# Substitutions in an antibody Fv directed at an AlpA family regulator

The target is an AlpA family transcriptional regulator from unclassified Limnohabitans.

Target sequence: MEQHITPRKALRIDSVIERTGVSKTHLYRLIQAEKFPRPVKLSERVSVWDAALVDQWLSSKFEGVKA

Starting Fv, numbered sequentially along each chain: VH: QVQLVQSGAEVKKPGSSVKVSCKASGGTFSRSPISWVRQAPGQGLEWMGWILPVVGLFNYAQKFQGRVIITADESSNTAYMELNSLKSEDTAVYYCAKRNYIPSDSDDYDDVTIKEIWGQGTMVTVSS VL: DIVLTQTPLSLPVSLGDQASISCRSSQSLLDSDGDAAFHWYLQKPGQSPKLLIYKISNRESGVPDRFSGSGSGTDFTLKISRVEAEDLGVYFCSQMTELGNTTFGAGTKLELK

Modelled complex:
Amino acid sequence: MEQHITPRKALRIDSVIERTGVSKTHLYRLIQAEKFPRPVKLSERVSVWDAALVDQWLSSKFEGVKA
Amino acid sequence: QVQLVQSGAEVKKPGSSVKVSCKASGGTFSRSPISWVRQAPGQGLEWMGWILPVVGLFNYAQKFQGRVIITADESSNTAYMELNSLKSEDTAVYYCAKRNYIPSDSDDYDDVTIKEIWGQGTMVTVSS
Amino acid sequence: DIVLTQTPLSLPVSLGDQASISCRSSQSLLDSDGDAAFHWYLQKPGQSPKLLIYKISNRESGVPDRFSGSGSGTDFTLKISRVEAEDLGVYFCSQMTELGNTTFGAGTKLELK
Repeated sequence: MEQHITPRKALRIDSVIERTGVSKTHLYRLIQAEKFPRPVKLSERVSVWDAALVDQWLSSKFEGVKA
Repeated sequence: QVQLVQSGAEVKKPGSSVKVSCKASGGTFSRSPISWVRQAPGQGLEWMGWILPVVGLFNYAQKFQGRVIITADESSNTAYMELNSLKSEDTAVYYCAKRNYIPSDSDDYDDVTIKEIWGQGTMVTVSS
Repeated sequence: DIVLTQTPLSLPVSLGDQASISCRSSQSLLDSDGDAAFHWYLQKPGQSPKLLIYKISNRESGVPDRFSGSGSGTDFTLKISRVEAEDLGVYFCSQMTELGNTTFGAGTKLELK
């Protein structure tokens, strides 16, 4: 039986904005509406996101779009 | 209500290593920073480092770089602190602490309420 | 490196006294919004430290309103309006950097005369 302890890539807010194209204000409104992955607090002023969850969200928004 | 339960007291020889566990019960711990702080007998508090388990980030105090290893096992809700090359000066009570940052309902995730719980402490004695 | 200097290191009191504990930082702790990651802890005899006041002036849940925190920049104060027996112990100030590096003051022992 395999055990996966996978280090996850963490994104700070600027990287999330760059990756998603969503402004900071809109991002937090989506979080409040439970329509975007919630961050975790590293410190009082620093939030980080799991990169895999952000990418999963992005993929879900483009589901059905043909290349 | 989350509680942190640490492993029992240890007596170690100089040059050896110790690994202290900190198990969260009654809730999730992976989304909160877990910090390690020690207190030598009759002395103040000394921060050693933290881990944020859900994303695998950690940071160590410069004094402990190269000697401390902080890890977590999400499946068991347990954090670990390993201190290598023990010296008599490492005799202390070692605490874990879990800090929850609770953002307001506003757009400002930097406006947080803080809740923090501490483990009971683990006495590590390094005797020559 | 940020250094926190607490004064006094020992504070003898009678029950019912007002107590005041100071903590001075070697650098300003204020961010651009005027907030600081500055906290007070109480460690009662034989117990683990417990968060008492966070972000300068906010009491953690269950902390009596006789405790108040204040300060700005480099100078921070914890006041106890009327000391009770359960308030005895060692008080620590602390600060945390953006990336979570934490420093504690040396502590102030609040003890009976």

All structures and binding outcomes described here are computational predictions, not measurements.

## Step 1: Light D35H/A37S

In CDR-L1, Asp35 grazes target Arg45 and Ala37 rests against target Glu44. Put simply, light D35H/A37S is predicted to make this binder stick more tightly, and the variant becomes the parent sequence.

His35 makes no stable contact, but Ser37 hydrogen-bonds to Glu44, and heavy Val112 also meets that glutamate. A small hydroxyl suits a carboxylate and may explain the gain, although neither substitution is tested alone.

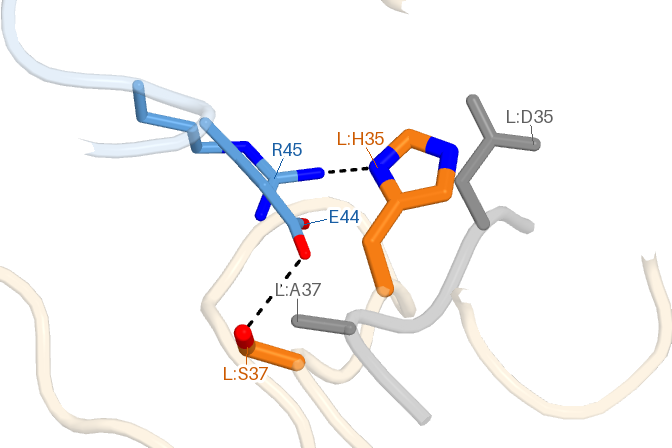
Light A37S/D35H near target Glu44 and Arg45, with old side chains gray, new ones orange and target residues blue. Only one of the repeated predictions is pictured each time, with dashes for its possible hydrogen bonds; some don't hold up in repeat predictions, and the text doesn't count them.

## Step 2: Heavy L52T/F58G

In CDR-H2, Leu52 lies against target Val40 and Leu42, while Phe58 brushes target His4. Predicted engagement of the target by the L52T/F58G variant wanes sharply, and the parent sequence stays.

Thr52 reaches only Leu42, and Gly58 has no lasting contact. Heavy Val55 and Leu57 lose target Asp50 and Ala10, respectively. The shorter, more polar threonine probably covers this hydrophobic patch poorly, and glycine may loosen the loop.

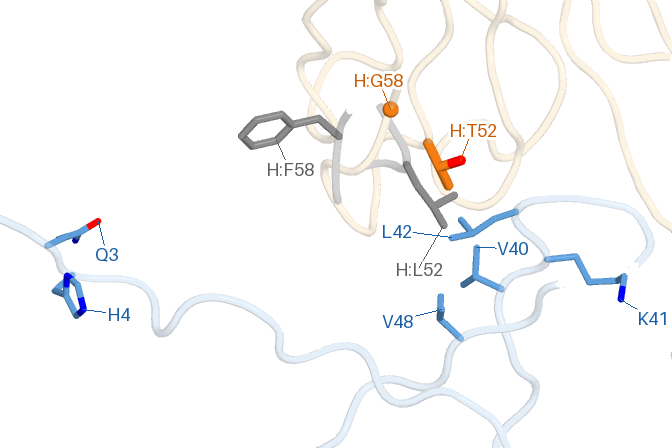
Heavy L52T/F58G beside target His4, Val40 and Leu42.

## Step 3: Heavy G56Q, light D33W

Heavy Gly56 in CDR-H2 skims target Ile5, and light Asp33 in CDR-L1 skims target Arg45. Following G56Q/D33W, predicted binding is reduced, so neither is kept.

Gln56 only grazes target Lys9. Trp33 settles against Arg45, but light Glu98 loses its salt bridge to target Arg12. The added bulk may not repay that loss.

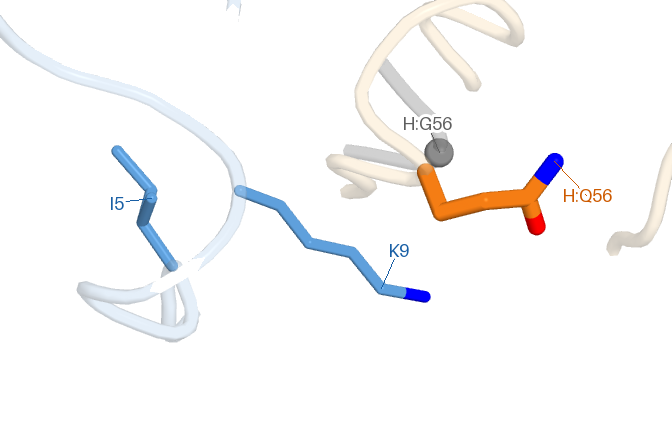
Heavy G56Q near target Ile5 and Lys9.

## Step 4: Heavy R31E/F58Y

Arg31 in CDR-H1 touches target Val40 and hydrogen-bonds to the target Pro39 backbone, close to the like charge of target Arg38. Phe58 brushes target His4. Introduced into the binder, R31E/F58Y gives a predicted affinity that is roughly conserved, and the parent sequence is retained.

Glu31 keeps only the Val40 contact, and Tyr58 has no steady partner. Relief of repulsion may offset the lost hydrogen bond.

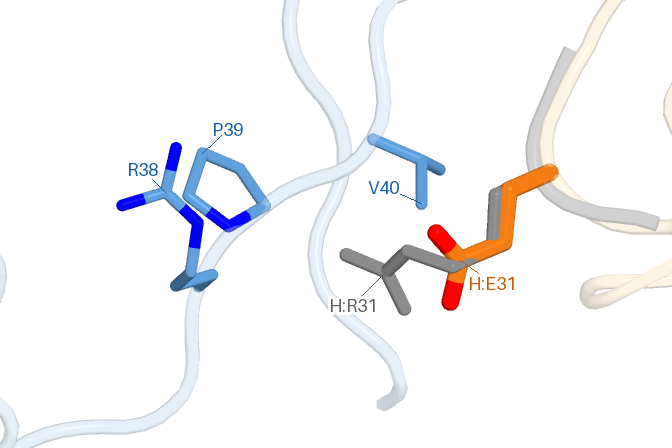
Heavy R31E beside target Arg38, Pro39 and Val40.

## Step 5: Heavy F58D/S106E

Phe58 and Ser106, in CDR-H3, lightly touch target His4 and Gln32, respectively. Put simply, F58D/S106E should leave this binder sticking much as before, according to the model, and is not carried forward.

Glu106 leans more fully on Gln32, while Asp58 makes no stable contact. Both sites seem peripheral enough to accept a charge.

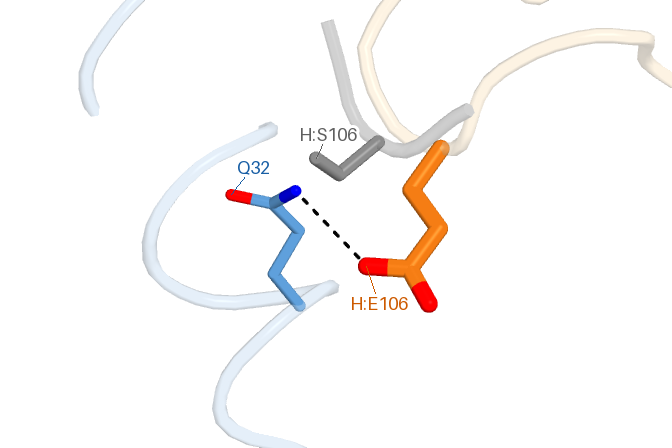
Heavy S106E next to target Gln32.

## Step 6: Heavy P33S/G56S

Pro33 in CDR-H1 sits against target Leu42, and Gly56 skims target Ile5. Modelled engagement by the P33S/G56S variant wanes, and the pair is discarded.

Ser33 loses Leu42, and Ser56 just reaches target Arg8. Heavy Val55 gains target Val40, but heavy Leu57 leaves target Ala10. Less nonpolar cover on Leu42 is a plausible cause. As in step 3, the loop may also prefer glycine at 56.

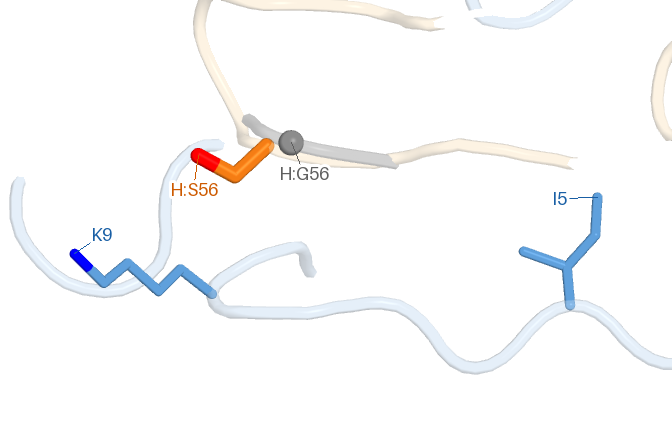
Heavy G56S near target Ile5 and Lys9.

## Step 7: Heavy V55I/D107G

Val55 in CDR-H2 contacts target Ala10 and Asp50, while Asp107 in CDR-H3 grazes target Gln32. Following V55I/D107G, predicted binding is essentially unaltered, and the parent sequence stands.

Ile55 instead touches target Val40 and makes a backbone hydrogen bond with target Lys9. Gly107 brushes target Tyr28 and Gln32, and heavy Asp110 gains a salt bridge to target Lys24. These exchanges apparently balance out.

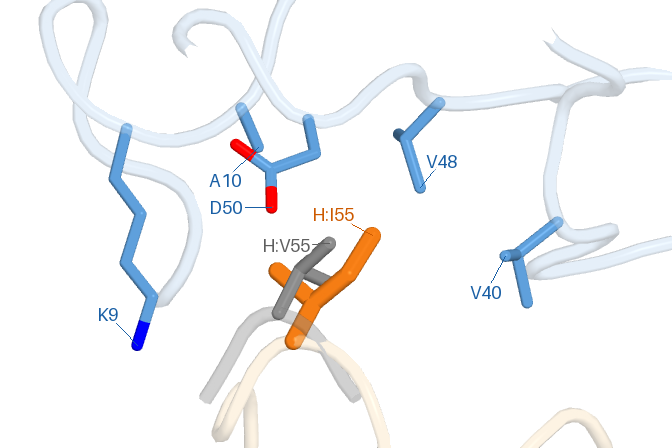
Heavy V55I among target Lys9, Ala10, Val40, Val48 and Asp50.

## Step 8: Heavy F58P/Y101M

Phe58 brushes target His4, and Tyr101 in CDR-H3 lies along target Lys41, Ser43 and Glu44. Introduced into the binder, F58P/Y101M gives a computed affinity that is compromised, so it is set aside.

Met101 trades Glu44 for target Leu42, and Pro58 has no steady partner. The binder shifts, gaining CDR-H3 contacts while heavy Leu52, Val55 and Leu57 each lose one. Position 101 may need a ring with a polar group, or proline may distort CDR-H2.

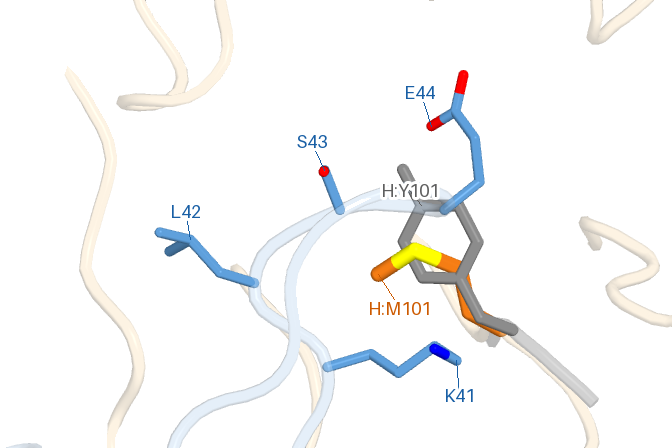
Heavy Y101M along target Lys41, Leu42, Ser43 and Glu44.

## Step 9: Heavy R31V/P33D/L57Y/F58H

Arg31 meets target Pro39 and Val40, Pro33 meets Leu42, Leu57 meets Ile5 and Ala10, and Phe58 grazes His4. Put simply, these substitutions are predicted to make the binder stick far less tightly, and none is kept.

The complex cannot be modelled reliably, so contacts offer no explanation. A charge at 33, facing hydrophobic Leu42, is one suspect.

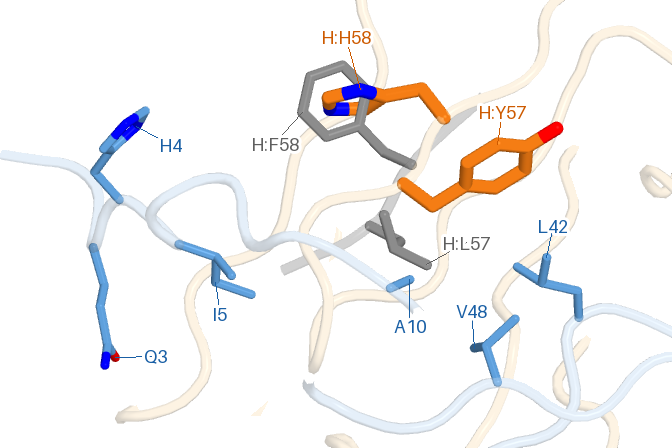
Heavy L57Y/F58H near target His4, Ile5, Ala10 and Leu42.

## Step 10: Heavy V55F/Y101H/S106D, light L99E

Heavy Val55 contacts target Ala10 and Asp50, Tyr101 lies along target Lys41, Ser43 and Glu44, and Ser106 grazes target Gln32. Light Leu99 in CDR-L3 skims target Arg12 and Leu42. Predicted engagement by this variant intensifies, and it becomes the parent sequence.

Phe55 nestles among target Arg8, Lys9, Ala10, Val40, Val48, Trp49 and Asp50. Arg8 also gains a backbone hydrogen bond with heavy Val54 and a salt bridge with heavy framework Glu74. His101 keeps the tyrosine's partners, and Asp106 rests on Gln32. Light Glu99 has no stable contact, and light Glu98 loses its bridge to Arg12.

The phenyl ring plausibly fills a site that valine and isoleucine only partly occupy, but its contribution is not isolated.

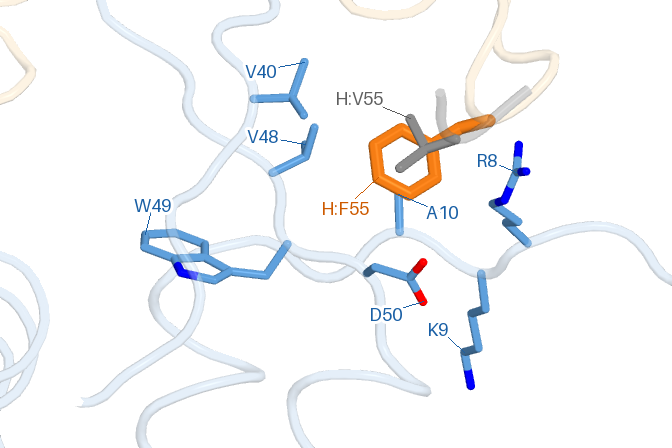
Heavy V55F among target Arg8, Lys9, Ala10, Val40, Val48, Trp49 and Asp50.

## Step 11: Heavy F55L/Y109T/D110S, light H39L

Heavy Phe55 occupies the site just described. In CDR-H3, Tyr109 lies against target Tyr28, Ile31 and Pro39 and hydrogen-bonds with Arg38 and, through backbone, Lys41. Heavy Asp110 forms a salt bridge with Lys41, and light His39 hydrogen-bonds to target Glu44. Following these substitutions, predicted binding is greatly reduced, and the parent sequence stays.

The binder shifts, and Leu55 retains only Arg8, Val48 and Asp50. Thr109 merely grazes Glu44, while Ser110 and Leu39 lose their partners. Salt bridges from heavy Glu74 to target Arg8 and heavy Arg99 to Glu44 also disappear, although light Glu98 regains target Arg12. Removing aromatic bulk and polar anchors together probably explains the decline.

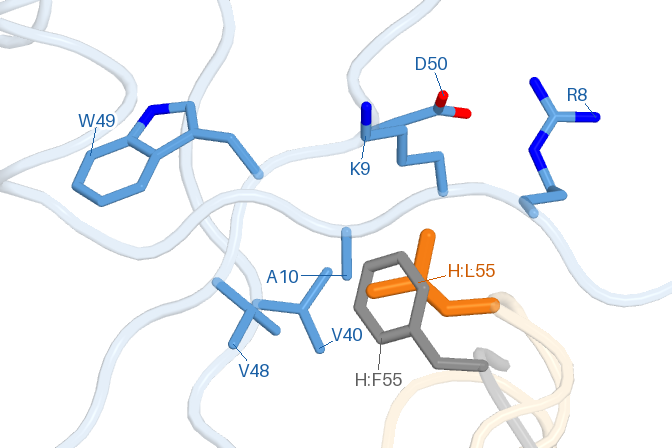
Heavy F55L among target Arg8, Ala10, Val40, Val48 and Asp50.

## Step 12: Heavy F58K, light M96T

Heavy Phe58 now has no stable target contact, and light Met96 in CDR-L3 rests against target Ser43. Introduced into the binder, F58K/M96T gives a predicted affinity that is improved, and both enter the parent sequence.

Lys58 stays clear of the target, Thr96 only brushes target Glu44, and light Lys55 loses contact with that residue. These contacts do not explain the gain.

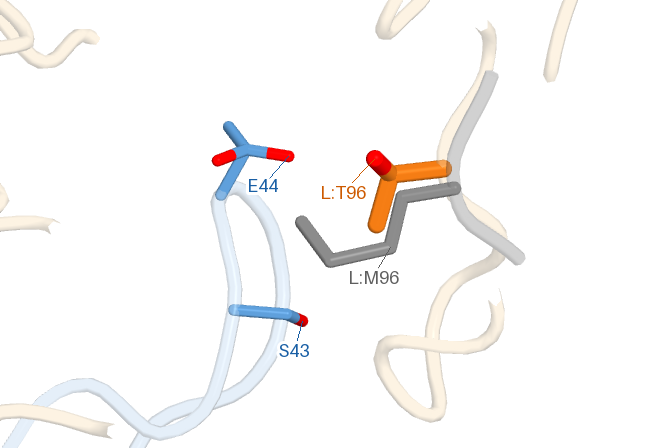
Light M96T beside target Ser43 and Glu44.

## Step 13: Heavy L52V, light D31G

Heavy Leu52 covers target Val40 and Leu42, while light Asp31 in CDR-L1 forms a salt bridge with target Arg45. Put simply, L52V/D31G is expected to make this binder stick much less tightly, and is rejected.

No dependable binding arrangement emerges. As in step 2, a shorter residue at 52 may underfill the patch, though removing the Arg45 partner could matter as much.

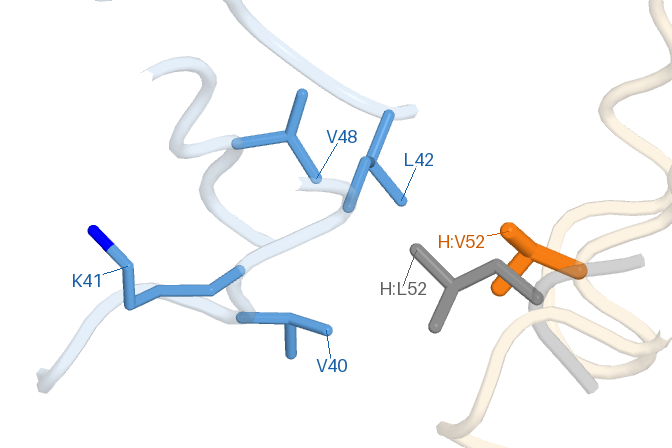
Heavy L52V near target Val40, Lys41, Leu42 and Val48.

## Step 14: Heavy R31K/D110I/I114F, light S37R

Heavy Arg31 meets target Pro39 and Val40, and Asp110 pairs with target Lys41. Heavy Ile114 in CDR-H3 touches target Glu44, to which light Ser37 hydrogen-bonds. Predicted engagement by this variant wanes steeply, and the parent sequence is retained.

The binder's placement is too uncertain to assign contacts. Larger residues may crowd Glu44, and isoleucine cannot balance the charge of Lys41.

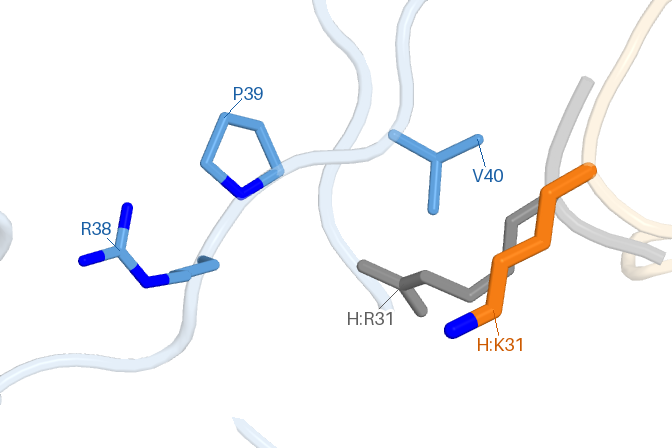
Heavy R31K beside target Arg38, Pro39 and Val40.

## Step 15: Heavy W50F, light T96V

Heavy Trp50 in CDR-H2 lies against target Leu42, and light Thr96 brushes target Glu44. Following W50F/T96V, predicted binding is about unaltered, and the pair is not adopted.

Both new residues keep the same contacts, suggesting that a smaller aromatic ring suffices at Leu42.

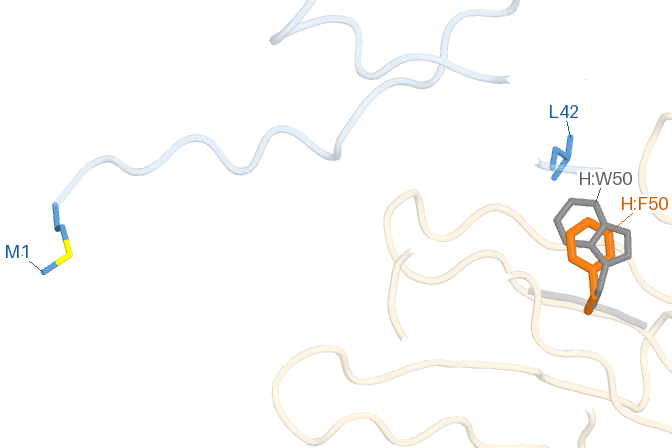
Heavy W50F near target Met1 and Leu42.

## Final design and target preferences

The best design comes from step 12 and carries heavy V55F/F58K/Y101H/S106D and light D35H/A37S/M96T/L99E. It is predicted to bind far better than the starting Fv, with moderate confidence in the modelled interface.

Final sequence: VH: QVQLVQSGAEVKKPGSSVKVSCKASGGTFSRSPISWVRQAPGQGLEWMGWILPVFGLKNYAQKFQGRVIITADESSNTAYMELNSLKSEDTAVYYCAKRNHIPSDDDDYDDVTIKEIWGQGTMVTVSS VL: DIVLTQTPLSLPVSLGDQASISCRSSQSLLDSDGHASFHWYLQKPGQSPKLLIYKISNRESGVPDRFSGSGSGTDFTLKISRVEAEDLGVYFCSQTTEEGNTTFGAGTKLELK

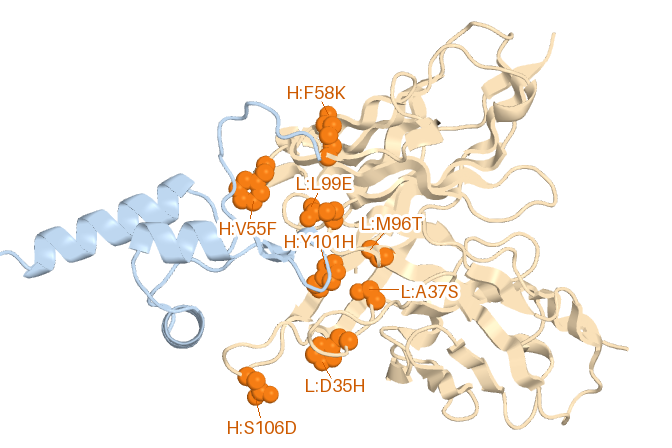
The final complex, with the target pale blue, the binder pale orange and side chains that differ from the start as orange spheres.

The predictions favor hydrophobic cover over target Val40 and Leu42: leucine at heavy 52, an aromatic ring at heavy 50, and phenylalanine at heavy 55, reaching toward target Ala10, Val48 and Trp49.

They also favor polar partners for nearby charges. In the final model, target Glu44 is held by heavy Arg99, heavy His101 and light Ser37. Acidic residues meet the target's basic ones: heavy Glu74 pairs with Arg8, heavy Asp108 with Lys24, heavy Asp110 with Lys41, light Asp31 with Arg45, and light Glu99 with Arg12. Heavy 58 and 106 accept charged side chains.

The predictions disfavor shortening heavy Leu52, replacing heavy Pro33 or Gly56, removing the acidic partners of target Lys41 and Arg45, and crowding target Glu44. Because substitutions are always made in combination, each of these preferences remains an inference.